Substitutions in a minibinder against an S4 domain protein

The target, an RNA-binding S4 domain-containing protein from Bacillota: MLETRFRDLVRLCAAGGRARFSAFLDEREAFEARKLAEREKAGNILLWGGYPEAERVMLGVFPDFIRPDEAEFPVDAVTAVFRKCDRLSHRDFLGALLHTGMERSALGDILVGEGRCVFFCRREISDFLLLQISKIGGTGVRMTKGFDGPLPEARRFEEWDAVVASARLDCAAAAAVSTSREKASAMIRSGLVQLNHETVVSPSEEVREGDTISVRGKGRFALDQVGPVTKKGRLILRGRKYL

The starting design, a 94-residue minibinder: SEFEKKKREVMRDFFKMFTENIGLLDDEDQELFSSFFRRFLKLFSKKAKRFNDEDFEELLKKTKKLRKAFKDPRANREEARKLMSEIIDFLERR

The site includes the target's helical residues H99, E124, I125, F128 and Q132, strand residue R122, and loop residues R18, R20 and G101 to E103. The binder meets it with its first two helices and the loop between them. All structures and binding changes here are computed, not measured. Each candidate is compared with the reference, the best design so far, and substitution positions always belong to the binder.

What happens with M to L at position 11, where the first helix rests against target F128? Predicted affinity rises, and this candidate becomes the reference. L11 keeps that contact, while binder S34 settles against target E124 and binder T19 loses its hydrogen bond to target E103. Leucine, less flexible than methionine, may cover the aromatic ring at a lower cost in mobility.

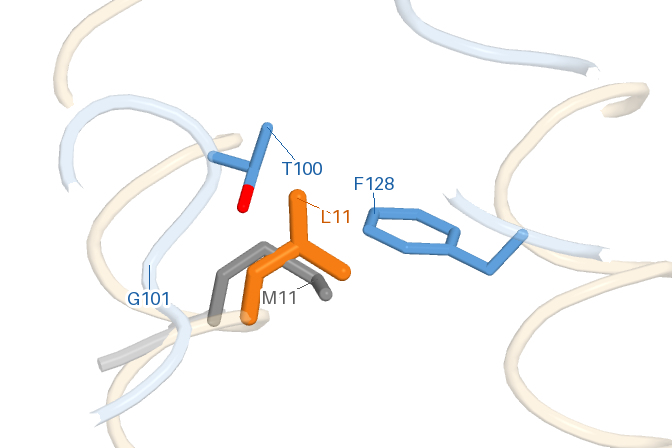
M to L at position 11 near target T100, G101 and F128, with the old side chain gray, the new one orange and target residues blue. Here and below, any dashes link polar atoms that lie close in one sampled model; only those that persist from model to model count as bonds in the text.

What about R to F at position 12, L to T at position 25 and S to N at position 45? The old residues respectively graze target G101, hydrogen-bond through the backbone to target R20, and hydrogen-bond to target Q132. The candidate is predicted to bind much worse. Both bonds survive and F12 lies against G101, but binder S34 loses its hydrogen bond and packing with target E124. That loss may outweigh new polar contacts elsewhere, though no single substitution can be blamed.

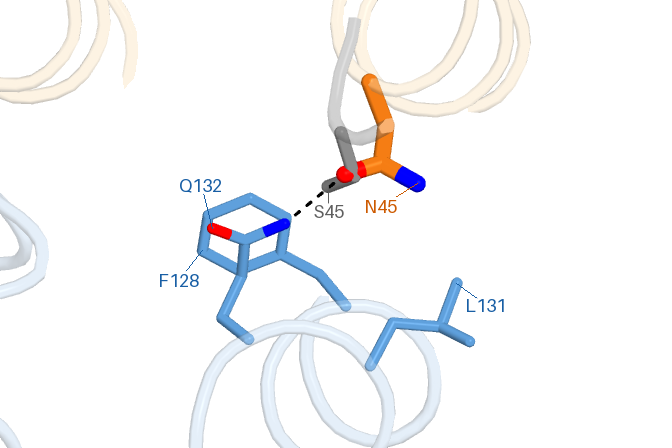
S to N at position 45, with target F128, L131 and Q132.

How does the second helix take S to E at position 34, R to S at position 38 and L to I at position 41? Binder S34 and R38 both touch target E124, and L41 leans on target F128. The set is predicted to destabilize the complex. E34 puts a negative charge beside E124, S38 makes no lasting contact, and I41 only brushes F128. Repulsion and thinner packing probably both contribute.

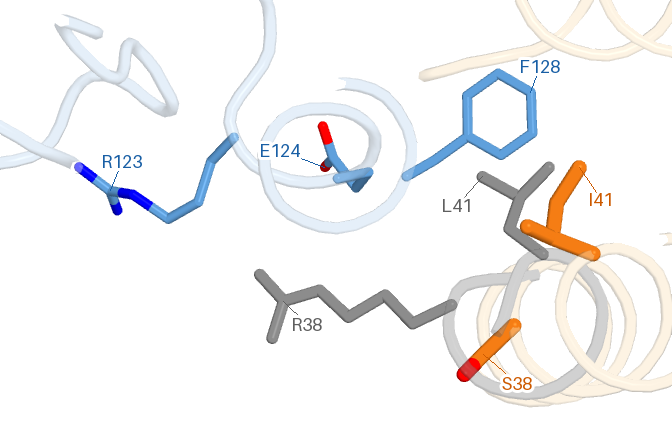
L to I at position 41 and R to S at position 38, with target R123, E124 and F128.

What comes of I to F at position 22, a loop residue lying against target R122? Predicted affinity falls sharply. F22 only skims target R122 and E124, and binder S34 again lets go of E124. The ring seems to fit poorly here, disturbing neighboring contacts.

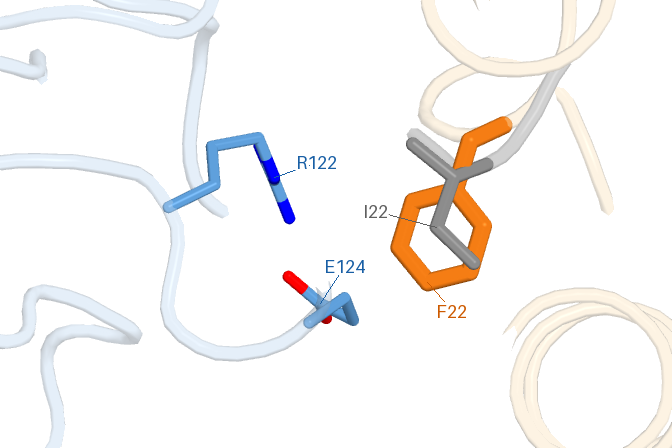
I to F at position 22, with target R122 and E124.

And K to L at position 62, in the third helix, with no regular target contact? Predicted binding is essentially unchanged, so the reference stays. The leucine is likewise clear of the interface.

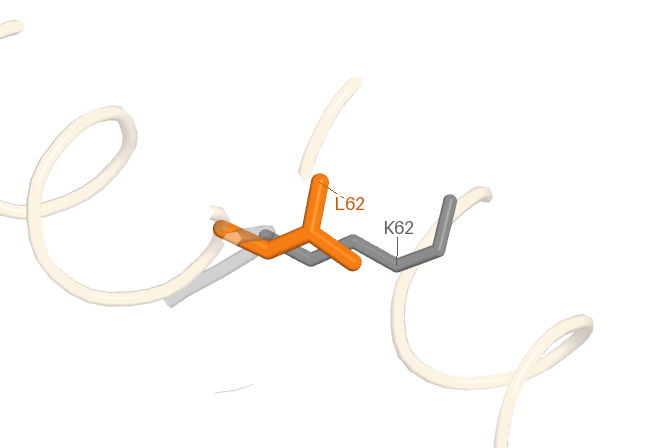
K to L at position 62, with no target residue close enough to draw.

What follows from R to L at position 8, F to Q at position 18 and D to H at position 27? Binder R8 hydrogen-bonds to target H99, F18 covers target R122 and E124, and D27 forms salt bridges with target R18 and R20. This candidate is predicted to bind worse. L8 touches H99 but cannot bond through its side chain, Q18 makes only faint contact, and H27 trades the salt bridges for a hydrogen bond to R18. Any of these could contribute.

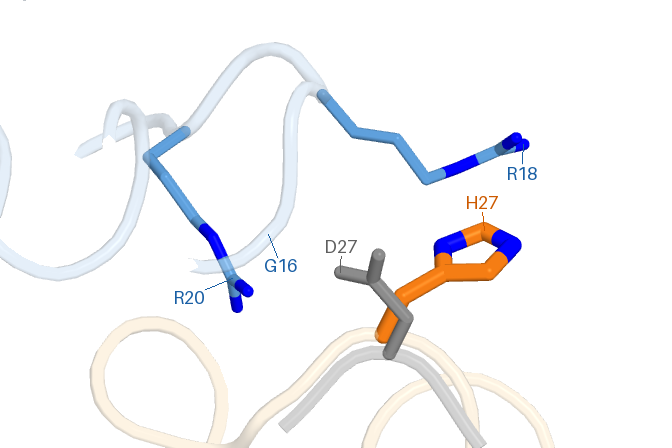
D to H at position 27, with target G16, R18 and R20.

What about K to N at position 7, L to Y at position 25 and D to E at position 27? Binder K7 grazes target Q132, L25 bonds through its backbone to target R20, and D27 pairs with target R18 and R20. Predicted affinity drops steeply. The candidate cannot be placed reliably on the target, so its contacts offer no explanation.

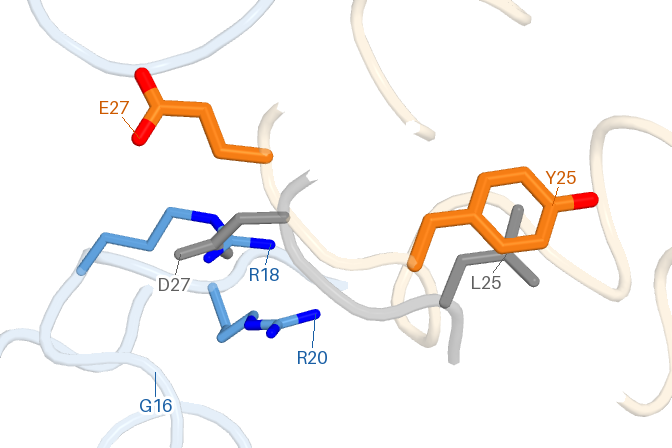
D to E at position 27 and L to Y at position 25, with target G16, R18 and R20.

How do R to L at position 12, L to I at position 41 and S to D at position 45 fare, replacing residues that meet target G101, F128 and Q132 respectively? They are predicted to destabilize the complex greatly. Each new residue keeps its partner, but binder F15 loses target I125, binder F18 loses target R122, and binder S34 loses its bond to target E124. The helices may sit less snugly overall.

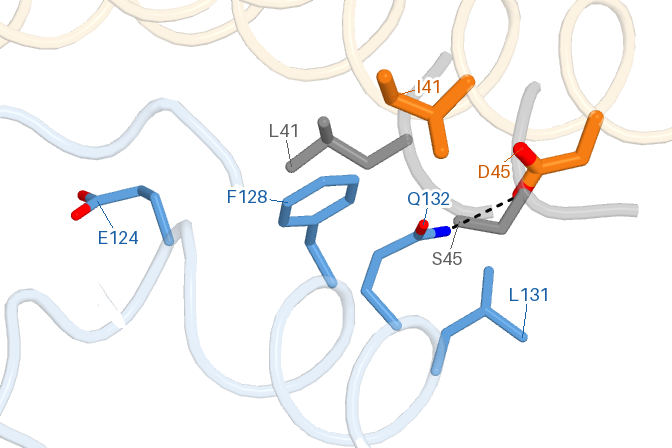
L to I at position 41 and S to D at position 45, with target E124, F128, L131 and Q132.

What of K to E at position 7, R to L at position 8 and D to P at position 26? Binder K7 and D26 lightly touch target Q132 and R20 respectively, and R8 bonds to target H99. The candidate is predicted to bind far worse, and its placement is too uncertain for contacts to be read. Proline could restrict the loop, but that is conjecture.

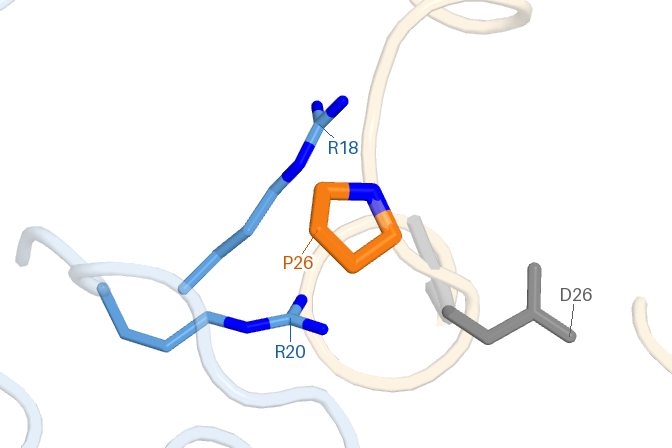
D to P at position 26, laid onto the reference's pose, with target R18 and R20.

What happens with K to R at position 16, F to Y at position 18 and D to Y at position 26? Binder K16 lies by target E103, F18 covers target R122 and E124, and D26 brushes target R20. Predicted affinity falls a long way. Binder R16 gains a salt bridge to E103 and Y18 a hydrogen bond to E124, while Y26 stays peripheral. However, Y18 and binder I22 lose R122, and binder S34 loses E124. The new bonds apparently do not repay the lost contacts.

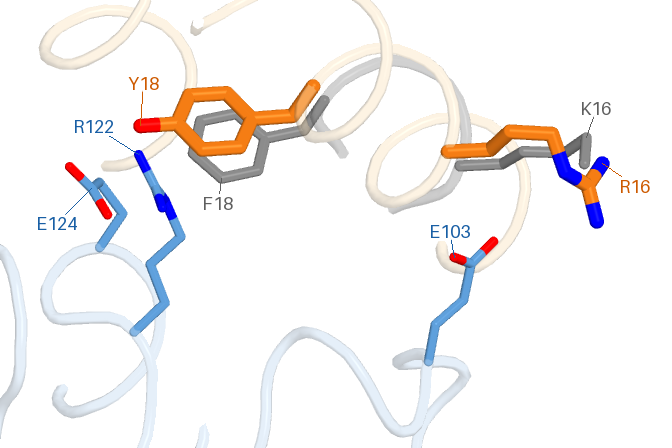
F to Y at position 18 and K to R at position 16, with target E103, R122 and E124.

How about D to N at position 27 alone, where the second helix begins with salt bridges to target R18 and R20? This is predicted to stabilize the complex and becomes the reference. N27 gives up the salt bridges, rests against target G16 and R18, and hydrogen-bonds to the backbone of G16. Unlike a carboxylate, its amide can donate a bond to a backbone carbonyl, which may be worth more than exposed charge pairs.

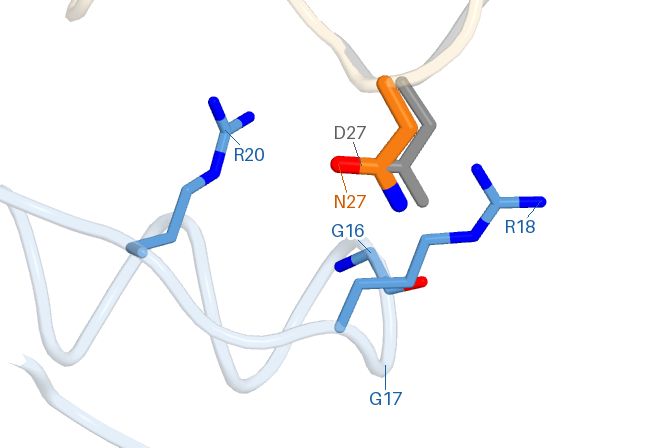
D to N at position 27, with target G16, G17, R18 and R20.

And A to I at position 80, in the fourth helix and off the interface? Predicted affinity holds about level, and the substitution is not kept. The larger side chain finds no target partner either.

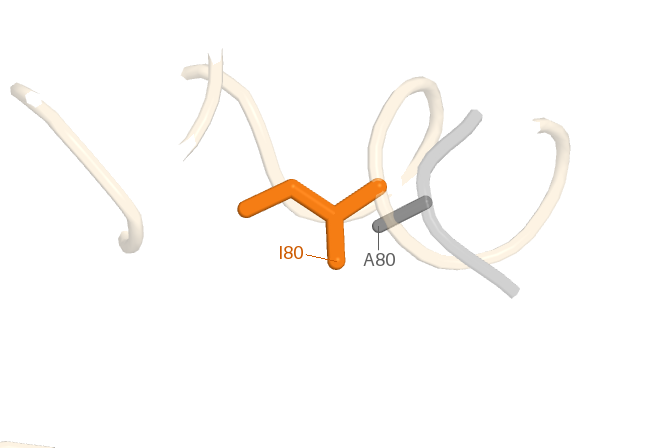
A to I at position 80, with no target residue close enough to draw.

What comes of L to Y at position 24, Q to E at position 30 and K to A at position 82? Binder L24 just reaches target L12, Q30 grazes target R20, and K82 has no lasting target contact. The candidate is predicted to bind better, and all three enter the reference. Y24 spreads across target R5, D8, L9 and L12, while E30 stays marginal and A82 uninvolved. A broad ring with a polar tip plausibly suits this partly charged, partly hydrophobic patch, though its effect is not isolated.

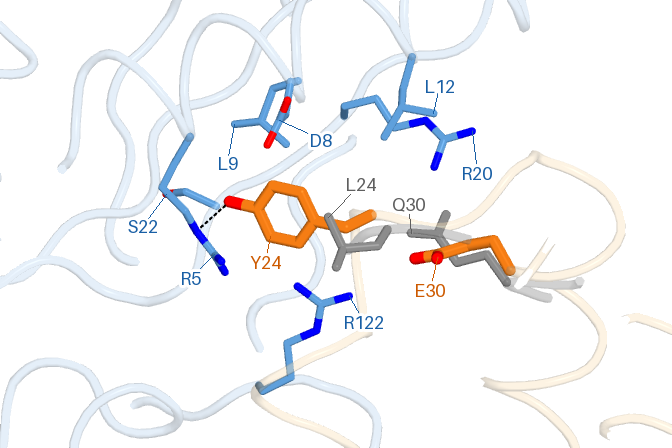
L to Y at position 24 and Q to E at position 30, with target R5, D8, L9, L12, R20, S22 and R122.

What about I to V at position 22, against target R122? Predicted binding is about the same, and isoleucine stays. V22 keeps the contact, suggesting that a compact branched side chain suffices where phenylalanine fits poorly.

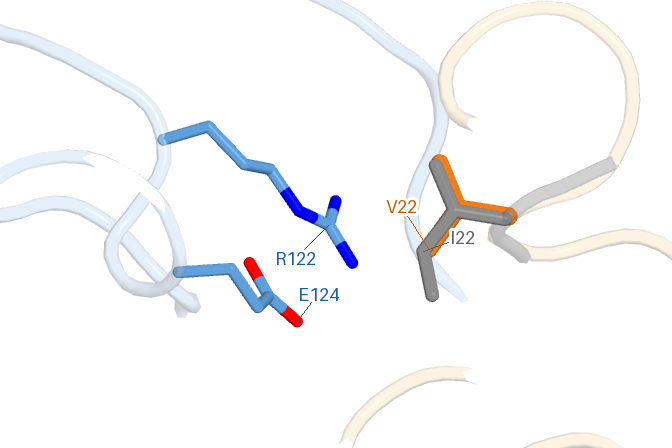
I to V at position 22, with target R122 and E124.

How do R to K at position 12, A to L at position 69 and L to I at position 91 fare, when only the first touches the target, lightly at G101? Predicted affinity hardly moves, and none is adopted here. K12 lies more closely against G101, to no evident benefit, and the others remain off the interface.

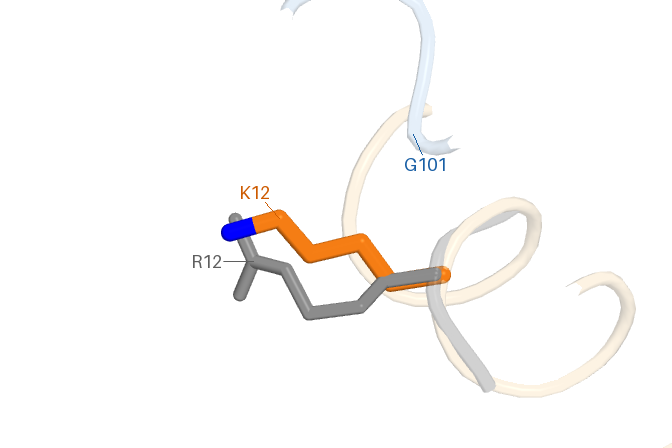
R to K at position 12, with target G101.

What follows from R to Q at position 8, F to H at position 15 and F to Y at position 18? Binder R8 bonds to target H99, F15 sits among target G101, M102, I125 and F128, and F18 covers target R122 and E124. The candidate is predicted to bind much worse. Q8 bonds to H99 and Y18 to E124, but H15 no longer reaches I125. Burying a smaller, polar ring in hydrophobic surroundings is a plausible cost, though not one tested alone.

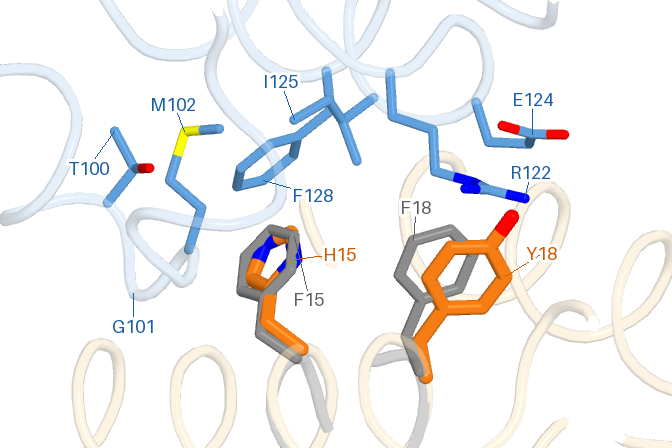
F to H at position 15 and F to Y at position 18, with target T100, G101, M102, R122, E124, I125 and F128.

What of K to N at position 16, Y to D at position 24 and S to I at position 45? Binder K16 brushes target E103, Y24 covers the patch around target L9, and S45 bonds to target Q132. Together they are predicted to destabilize the complex severely. N16 bonds to E103, but D24 replaces the ring's packing with a negative charge near target D8. I45 touches target F128 and Q132 without a hydrogen bond, and binder S34 loses its bond to target E124. Repulsion and lost contacts probably add up.

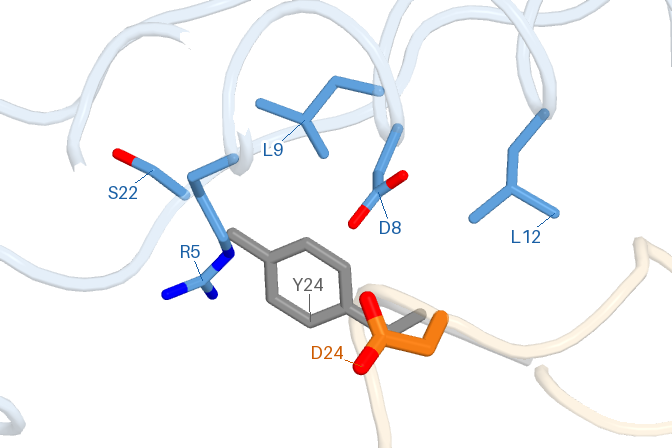
Y to D at position 24, with target R5, D8, L9, L12 and S22.

What happens with R to K at position 12, F to V at position 37 and R to A at position 67? Binder R12 grazes target G101, F37 presses against target E124 and I125, and R67 is off the interface. Predicted affinity rises, and all three are kept. K12 rests on G101 and A67 stays clear. V37 only brushes E124, but binder F18 and L41 now reach I125 and binder I22 reaches E124, while binder F15 loses I125 and binder R8 loses a bond to target H99. Since K12 appeared earlier without a gain, the smaller valine may be letting its neighbors settle closer, though this is not isolated.

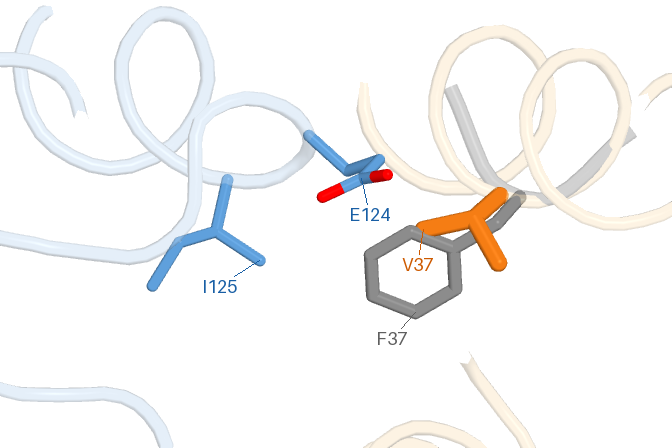
F to V at position 37, with target E124 and I125.

That candidate is the best overall, with a confidently modelled interface, and is predicted to bind far better than the start. It carries L11, K12, Y24, N27, E30, V37, A67 and A82.

The final sequence: SEFEKKKREVLKDFFKMFTENIGYLDNEDEELFSSFVRRFLKLFSKKAKRFNDEDFEELLKKTKKLAKAFKDPRANREEARALMSEIIDFLERR

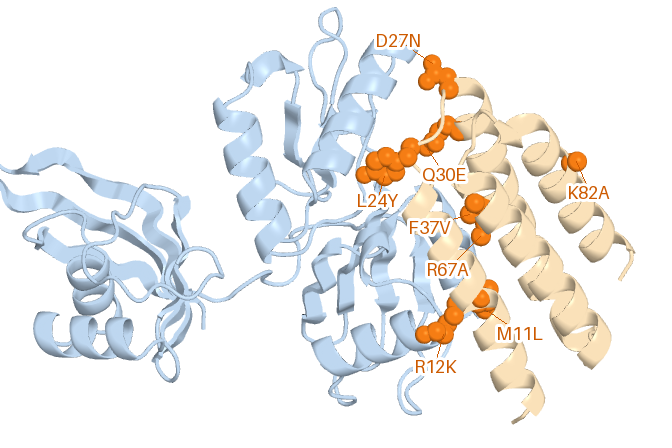
The final complex, with the target pale blue, the binder pale orange and side chains that differ from the start as orange spheres.

So what does this target want from a binder? The predictions favor a hydrophobic center, with binder L11, F15, F18 and L41 covering the region around target M102, I125 and F128, and a compact branched residue at position 22 against target R122. Around it they favor asparagine at position 27 for the backbone of target G16 and, less certainly, tyrosine at position 24 over target L9 and a smaller residue at position 37. Polar contacts worth preserving are binder R8 with target H99, the backbone of binder L25 with target R20, and the serines at positions 34 and 45 with target E124 and Q132. The bond from S34 is missing in many candidates predicted to bind worse.

The predictions argue against phenylalanine at position 22 and, from grouped substitutions, against acidic residues beside target D8 or E124 and polar replacements for binder F15 and F18. Extra hydrogen bonds or salt bridges do not by themselves ensure higher predicted affinity, and the lone substitutions tried away from the interface make little difference.